# Fitting a minibinder to a YdcF family protein

How does a small helical protein hold on to a surface that is mostly greasy but has charges mixed in? That is the problem posed by this site on a YdcF family protein from Alphaproteobacteria. Its helices offer leucines, a tryptophan, a histidine and an arginine, and beside them runs a proline-containing loop. A binder has to cover the nonpolar parts without leaving polar groups buried and unpaired.

Target sequence: MSAAPLIVIFGAVVRPDGSPSAALLRRIGHGLEAAREHPDAPILCSGGAPRPGPTEASIMARVLLAAGIAPDRLVLDEASLTTLDNVAATVARVEVGGHPYVVACSDAYHLPRIWLLLALHGVECRSWRGREPTPLGHGIAMGLREVLAIPHNLARAMARRRRRTS

Starting binder, 83 residues: SFLKEFIKDEKDAAEFLKKLFRLYEKAKDEPAYRGAVISTFAIFFAENKKYRKKFPKEYEKFLKEYRKHIDPNFTEEDLDRLN

Here is the predicted structure of the unmutated complex.
Amino acid sequence: MSAAPLIVIFGAVVRPDGSPSAALLRRIGHGLEAAREHPDAPILCSGGAPRPGPTEASIMARVLLAAGIAPDRLVLDEASLTTLDNVAATVARVEVGGHPYVVACSDAYHLPRIWLLLALHGVECRSWRGREPTPLGHGIAMGLREVLAIPHNLARAMARRRRRTS
Amino acid sequence: SFLKEFIKDEKDAAEFLKKLFRLYEKAKDEPAYRGAVISTFAIFFAENKKYRKKFPKEYEKFLKEYRKHIDPNFTEEDLDRLN
Repeated sequence: MSAAPLIVIFGAVVRPDGSPSAALLRRIGHGLEAAREHPDAPILCSGGAPRPGPTEASIMARVLLAAGIAPDRLVLDEASLTTLDNVAATVARVEVGGHPYVVACSDAYHLPRIWLLLALHGVECRSWRGREPTPLGHGIAMGLREVLAIPHNLARAMARRRRRTS
Repeated sequence: SFLKEFIKDEKDAAEFLKKLFRLYEKAKDEPAYRGAVISTFAIFFAENKKYRKKFPKEYEKFLKEYRKHIDPNFTEEDLDRLN
């Protein structure tokens, strides 16, 4: 039975030349911060290959290894292409490892979607800073699109409505 | 939508709504998180029109919170336009 949380790094774009995007590097950096705070926690690197080339998870692993993270801490999910996939992989890993909570490492705007989806599966989620999810000062319309992958029609309707009322 | 994984019948819908209200209480002081929960209510009631009548207190609370925090002019027509 593990008392340690599961650290989860949510993937982002890998450039065509195989280098991590700025977004992916930020998320890996959050993962390194979490790894320092939780030295016994495994790290799930979650993200596949939406384009031909290396998976986001594999690039994360390479950067983490280069930064000195021990290989036996790393768990790779190279299949996920959507946030729903990332969450499913996370839930499965939490069940296997018995982790009491997840430390989610992503961009701040992405955290509300991650938190809600994990909470709907009964998984407690904290940010890479070890706190409960906190406001990021972003608009409510952004939160709507990020949480549900809201269809283009809904996002446009909501944006039009807000413009008229403000 | 992904809601089908959680909701197969009216009993599931009632439990799902209870869970959303508990999450709302945790999120209500955080605008982006509050918005995430409210938007989930919106998708639930948009995709399941029959539950607006079966859970009228929950539906009325959802409309009130949506108007308070997101769009004071939000209408059922706006909700019906959701896919």

None of these binders has been made or assayed, so every structure and binding effect here is a prediction. Each candidate is built from, and compared with, the best design so far, called the template.

## E to Q at position 30, D to G at position 78

Q: The binder's loop residue E30 grazes target P133, and its D78, in helix 6, forms a salt bridge with target R161. What happens with E to Q at position 30 and D to G at position 78?

A: Predicted affinity rises, and this candidate becomes the template. Neither new residue holds a steady contact, but the pose shifts and binder A32 meets target P112. The salt bridge is evidently dispensable, though neither substitution can be credited alone.

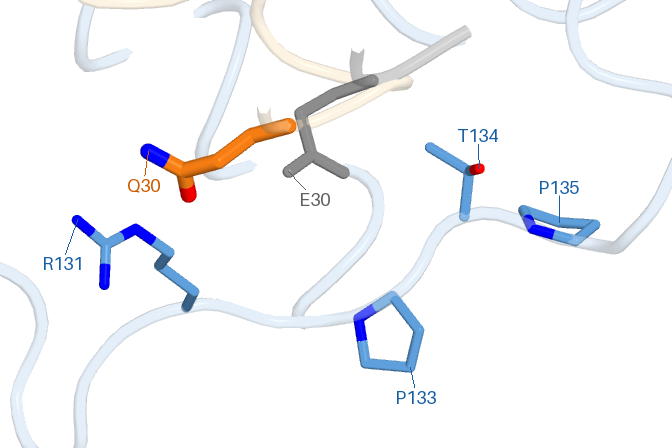
E to Q at position 30 near target R131, P133, T134 and P135, with the old side chain gray, the new one orange and target residues blue. Only one of the repeated predictions is pictured each time, with dashes for its possible hydrogen bonds; the text counts only contacts that most of the models share.

## Y to L at position 33

Q: In binder helix 3, Y33 rests against target L111, P112 and W115. How does Y to L at position 33 fare?

A: It is predicted to impair binding severely, so the tyrosine stays. Leucine keeps P112 and W115 but loses L111, while binder S39 reaches target V147 in a shifted pose. A broad ring probably covers this patch better than a branched chain.

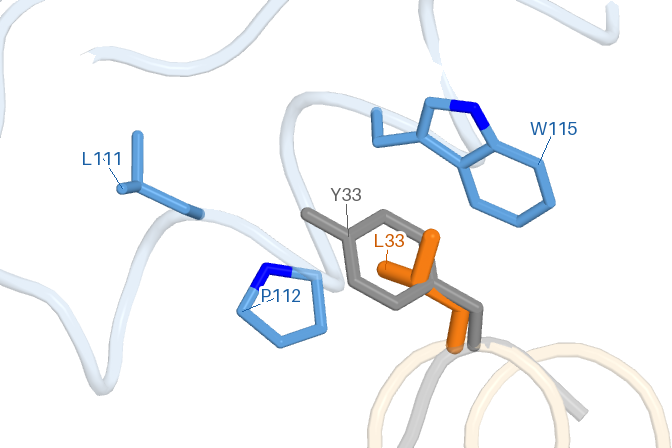
Y to L at position 33, with target L111, P112 and W115.

## T to I at position 40

Q: Binder T40, also in helix 3, only brushes target L116. What follows from T to I at position 40?

A: Predicted affinity falls sharply, and the template is unchanged. Isoleucine does settle against L116, but the pose moves. The extra bulk may displace its neighbors, so a new hydrophobic contact is not necessarily a gain.

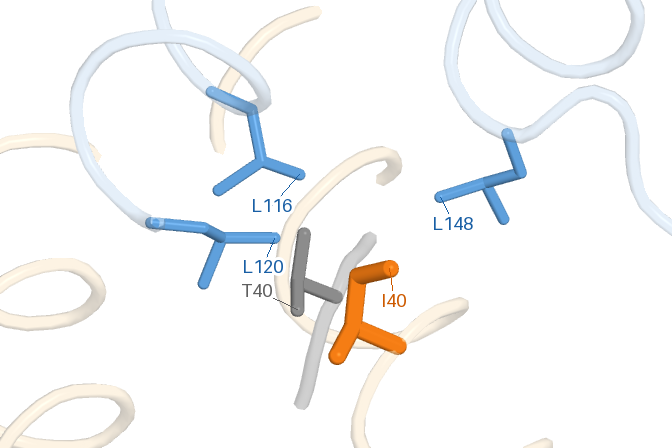
T to I at position 40, with target L116, L120 and L148.

## A to E at position 36

Q: In the template, A36 of helix 3 lies against target P112 and L116. What does A to E at position 36 do?

A: The substitution is predicted to boost binding and is carried forward. Glutamate keeps those contacts and adds target R113. As the pose adjusts, binder Q30 reaches target P135 and binder A32 leaves P112. Glutamate plausibly suits this spot because its carbon stem can lie on nonpolar residues while its charge sits near an arginine.

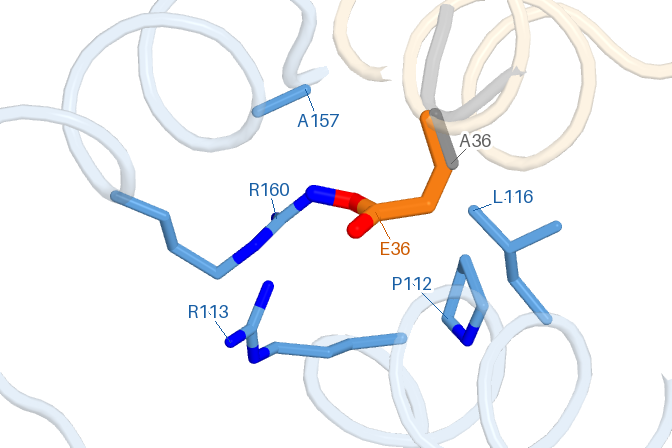
A to E at position 36, with target P112, R113, L116, A157 and R160.

## L to A at position 23

Q: From binder helix 2, L23 presses on target W115 and A119. What comes of L to A at position 23?

A: This is predicted to be very harmful, and the leucine is retained. The candidate has no reliable placement on the target. Shrinking the side chain probably leaves a gap beside the tryptophan.

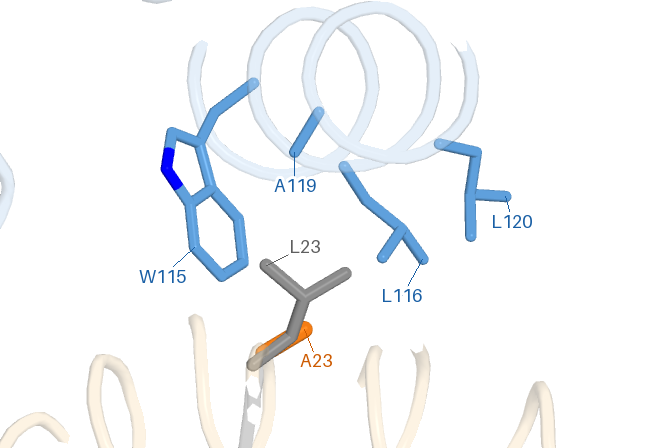
L to A at position 23, drawn on the template's pose with target W115, L116, A119 and L120.

## K to E at position 19

Q: Binder K19, in helix 2, lies along target L120 and hydrogen-bonds to its backbone. What is the effect of K to E at position 19?

A: It is expected to hurt badly, so the template stands. No trustworthy pose emerges. Lysine can donate a hydrogen bond to a backbone carbonyl, whereas glutamate cannot and would probably be repelled.

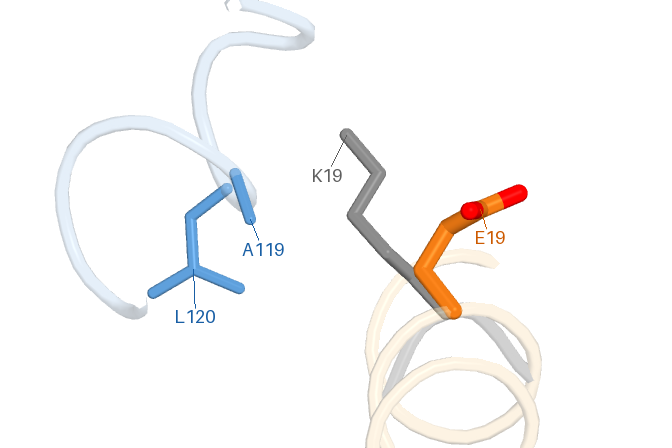
K to E at position 19, drawn on the template's pose with target A119 and L120.

## R to K at position 81

Q: R81, in binder helix 6, has no lasting contact with the target. Where does R to K at position 81 lead?

A: The swap is predicted to be harmless but brings no gain, and it is not adopted. Lysine keeps the charge and likewise makes no steady contact.

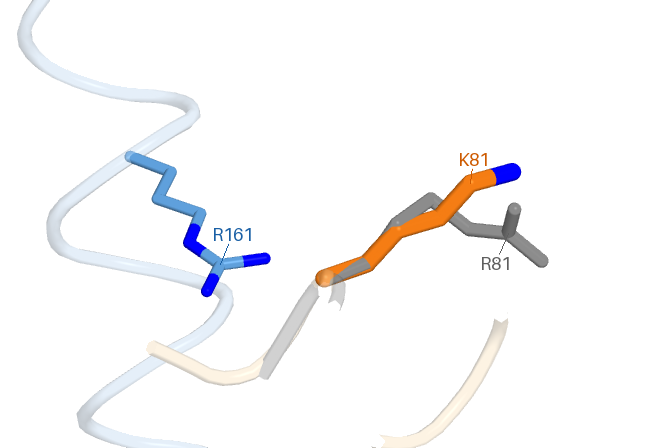
R to K at position 81, with target R161.

## V to W at position 37

Q: Binder V37, in helix 3, sits against target W115. What happens with V to W at position 37?

A: Predicted affinity falls steeply, and valine remains. The binding arrangement becomes uncertain, likely because a space that suits valine has no room for a double ring.

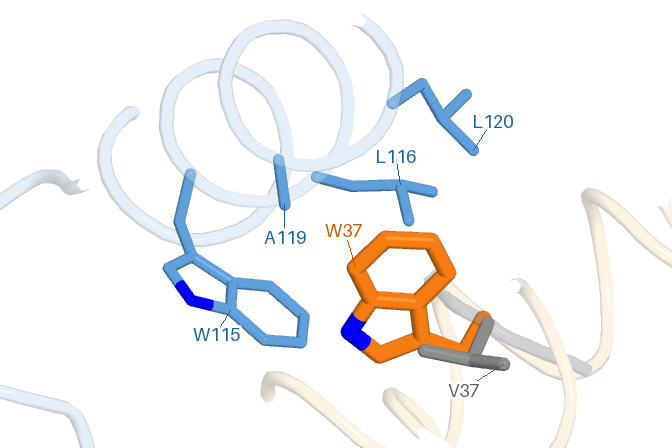
V to W at position 37, drawn on the template's pose with target W115, L116, A119 and L120.

## F to V at position 16

Q: F16, in binder helix 2, touches target L120. How does F to V at position 16 turn out?

A: Predicted affinity hardly moves, and the template keeps F16. Valine loses the contact, but the pose shifts and binder F2 reaches L120, which may compensate.

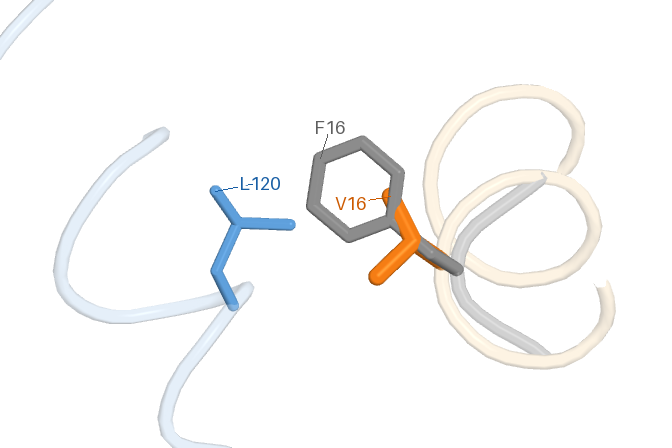
F to V at position 16, with target L120.

## Q to N at position 30

Q: By now the binder's loop residue Q30 leans on target T134 and P135 and hydrogen-bonds to the T134 backbone. What does Q to N at position 30 bring?

A: It is predicted to diminish binding greatly, so glutamine stays. The pose shifts and asparagine makes no steady contact. Its amide is the same, but a chain shorter by one carbon apparently cannot reach the target loop.

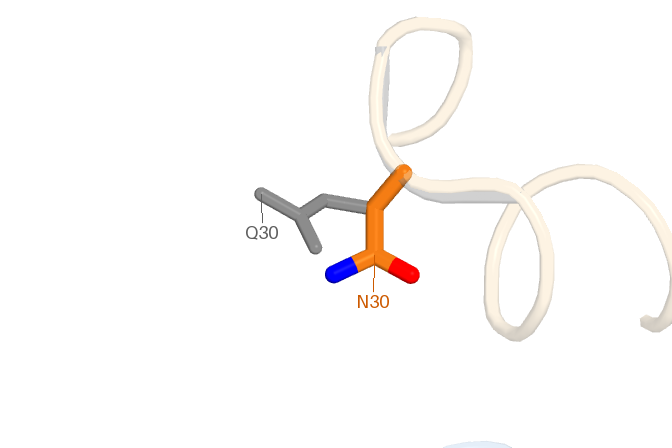
A close-up of Q to N at binder position 30.

## I to K at position 43

Q: Binder I43, in helix 3, touched target L148 at the start but has no steady partner in the template. What results from I to K at position 43?

A: This is predicted to improve binding, and the candidate becomes the template. K43 has no steady partner either, but the pose changes. Binder K26 now meets target P135 and L136, and binder Y33 hydrogen-bonds to target E132, while binder Q30 lets go of P135. The benefit seems indirect, perhaps because losing an unused greasy side chain favors a pose that engages the target loop differently.

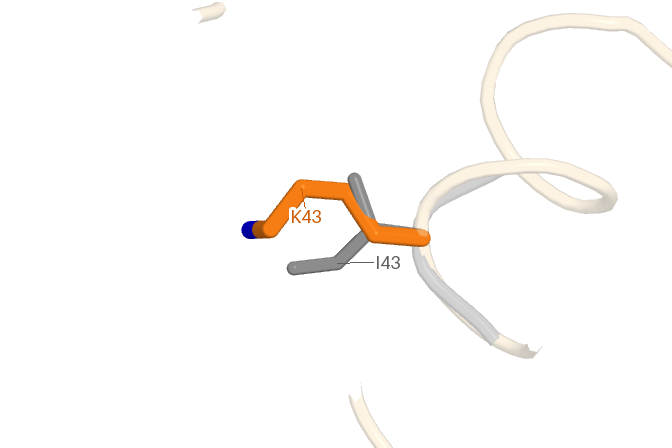
A close-up of I to K at binder position 43.

## K to L at position 19

Q: Binder K19 still lies on target L120 and bonds to its backbone. What about K to L at position 19?

A: Predicted affinity falls, and the lysine is kept. Leucine preserves the packing but not the hydrogen bond. In the shifted pose, binder K26 also loses target L136, and binder Y33 loses target E132. Together with the glutamate candidate, this suggests that the position needs a hydrogen-bond donor as well as a nonpolar stem.

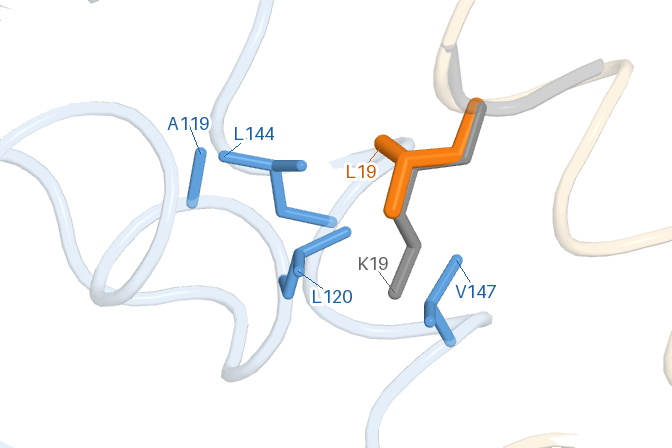
K to L at position 19, with target A119, L120, L144 and V147.

## L to D at position 20

Q: L20, in binder helix 2, makes only glancing contact with target L116 and L120. What follows from L to D at position 20?

A: The change is predicted to be highly harmful and is dropped. The binder can no longer be placed with confidence. Aspartate probably puts an unpaired charge among leucines, and it may also disturb the binder's own core.

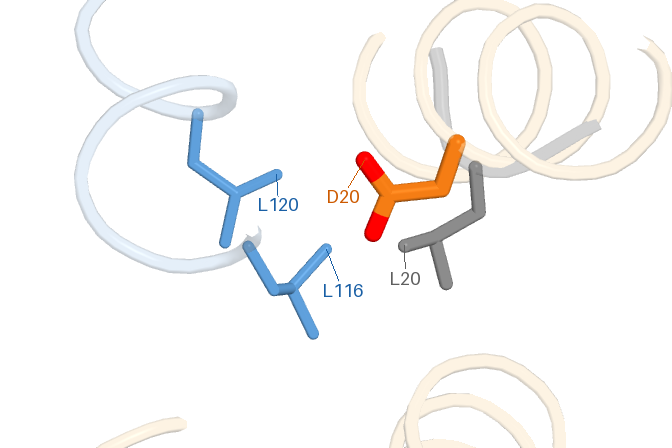
L to D at position 20, drawn on the template's pose with target L116 and L120.

## F to W at position 2, K to R at position 28

Q: Binder F2, in helix 1, rests on target L84 and L117, while K28, in helix 2, has no steady target contact. What do F to W at position 2 and K to R at position 28 do together?

A: Predicted affinity stays about level, so neither is adopted. Tryptophan keeps both leucines and adds target R113 and L120, while R28 remains unengaged. The pose shifts, however, separating binder K26 from target L136 and binder Y33 from target E132. Gains and losses may cancel.

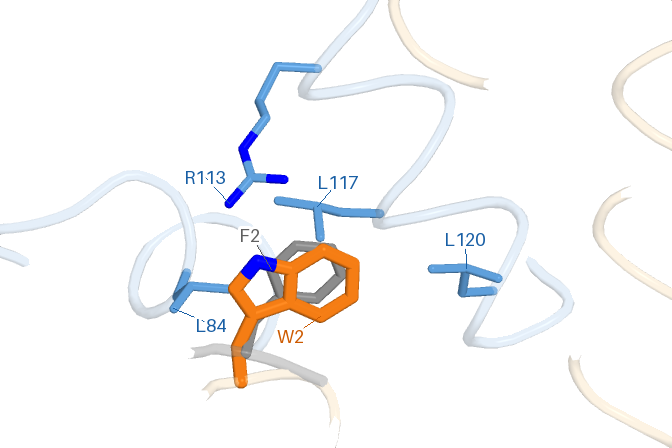
F to W at position 2, with target L84, R113, L117 and L120.

## E to N at position 5, F to G at position 6

Q: In binder helix 1, E5 skims target H121, and F6 lies against target L120 and H121. How do E to N at position 5 and F to G at position 6 fare?

A: The pair is expected to hurt, and the template is retained. Neither new residue holds a contact, and the binder takes a different pose. Losing the ring is a likely cause, and glycine also tends to loosen helices, but the two substitutions cannot be separated.

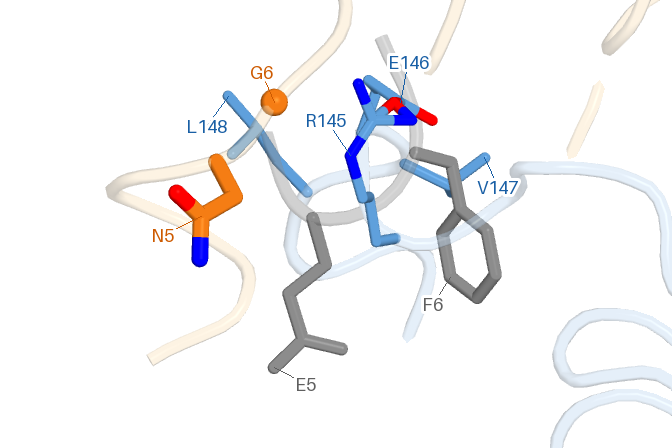
F to G at position 6 and E to N at position 5, with target R145, E146, V147 and L148.

## E to Q at position 15

Q: Binder E15, in helix 2, makes no consistent target contact. What is the effect of E to Q at position 15?

A: It is predicted to be neutral and is not carried forward. Glutamine also stays off the target, and although binder K26 loses target P135, the charge here seems to matter little.

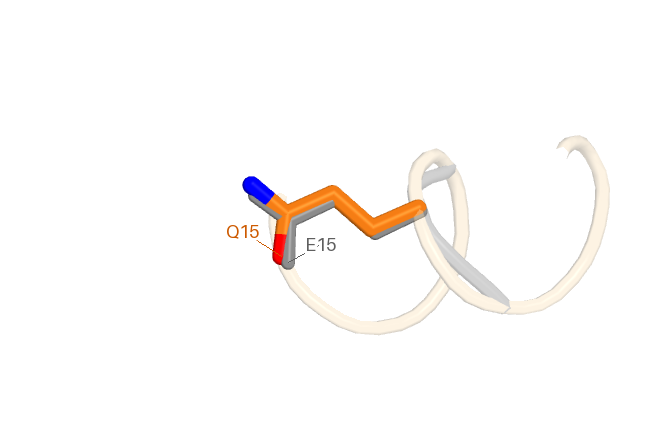
A close-up of E to Q at binder position 15.

## F to Q at position 2, R to I at position 22

Q: Binder F2 covers target L84 and L117, and R22, in helix 2, has no stable target partner. What comes of F to Q at position 2 with R to I at position 22?

A: They are predicted to impair binding, leaving the template as it is. Glutamine keeps L84 and hydrogen-bonds to target R113 but gives up L117, while I22 makes no steady contact. As the pose shifts, binder K19 loses its bond to the target L120 backbone, and binder K26 leaves target P135 and L136. A ring may suit position 2 better, though the other substitution could share the blame.

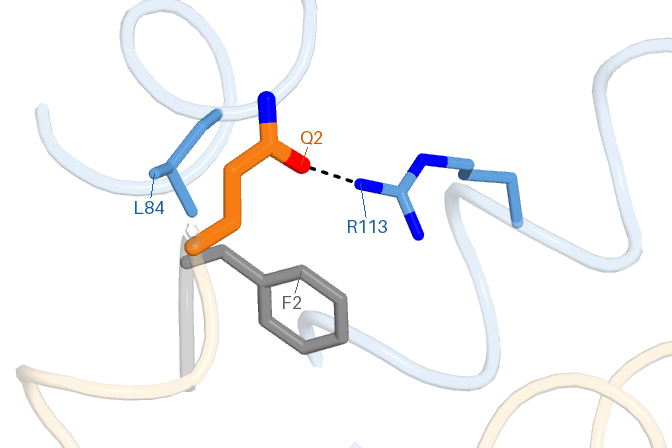
F to Q at position 2, with target L84 and R113.

## The resulting design

The best design carries E to Q at position 30, A to E at position 36, I to K at position 43 and D to G at position 78. Its predicted affinity is far above that of the starting binder, and its interface is modelled with confidence. In this complex, binder E36 forms a salt bridge with target R113.

Final sequence: SFLKEFIKDEKDAAEFLKKLFRLYEKAKDQPAYRGEVISTFAKFFAENKKYRKKFPKEYEKFLKEYRKHIDPNFTEEGLDRLN

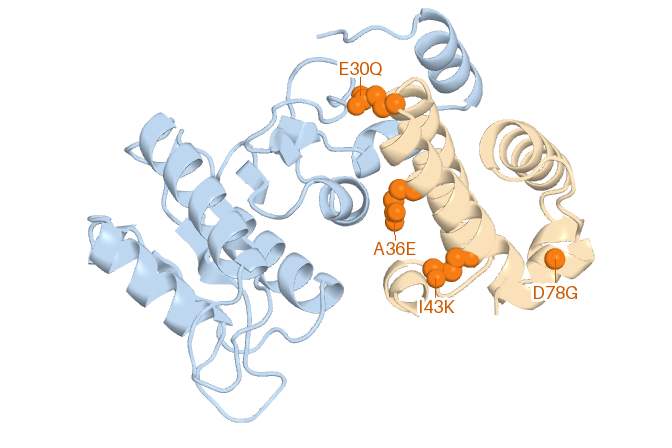
The final complex, with the target pale blue, the binder pale orange and side chains that differ from the start as orange spheres.

## What this target wants

The predictions favor a closely fitted nonpolar surface around target W115. The binder supplies it with tyrosine at position 33, leucine at 23, a compact valine at 37 and alanine at 27. Next to target L116, they favor a modest threonine at binder position 40 and a nonpolar residue at 20. Aromatic rings at binder positions 2 and 6 appear to suit the patch formed by target L84, L117, L120 and H121, while position 16 tolerates a smaller side chain.

Around this core, the predictions favor long polar side chains on the binder. K19 bonds to the target L120 backbone, E36 pairs with target R113, and K26 and Q30 lie along the target loop from P133 to L136. Lysine is preferred to isoleucine at position 43, even without a direct contact.

They argue against added bulk at binder positions 37 and 40, shorter side chains at 23, 30 and 33, acidic residues at 19 and 20, and loss of the hydrogen-bond donor at 19.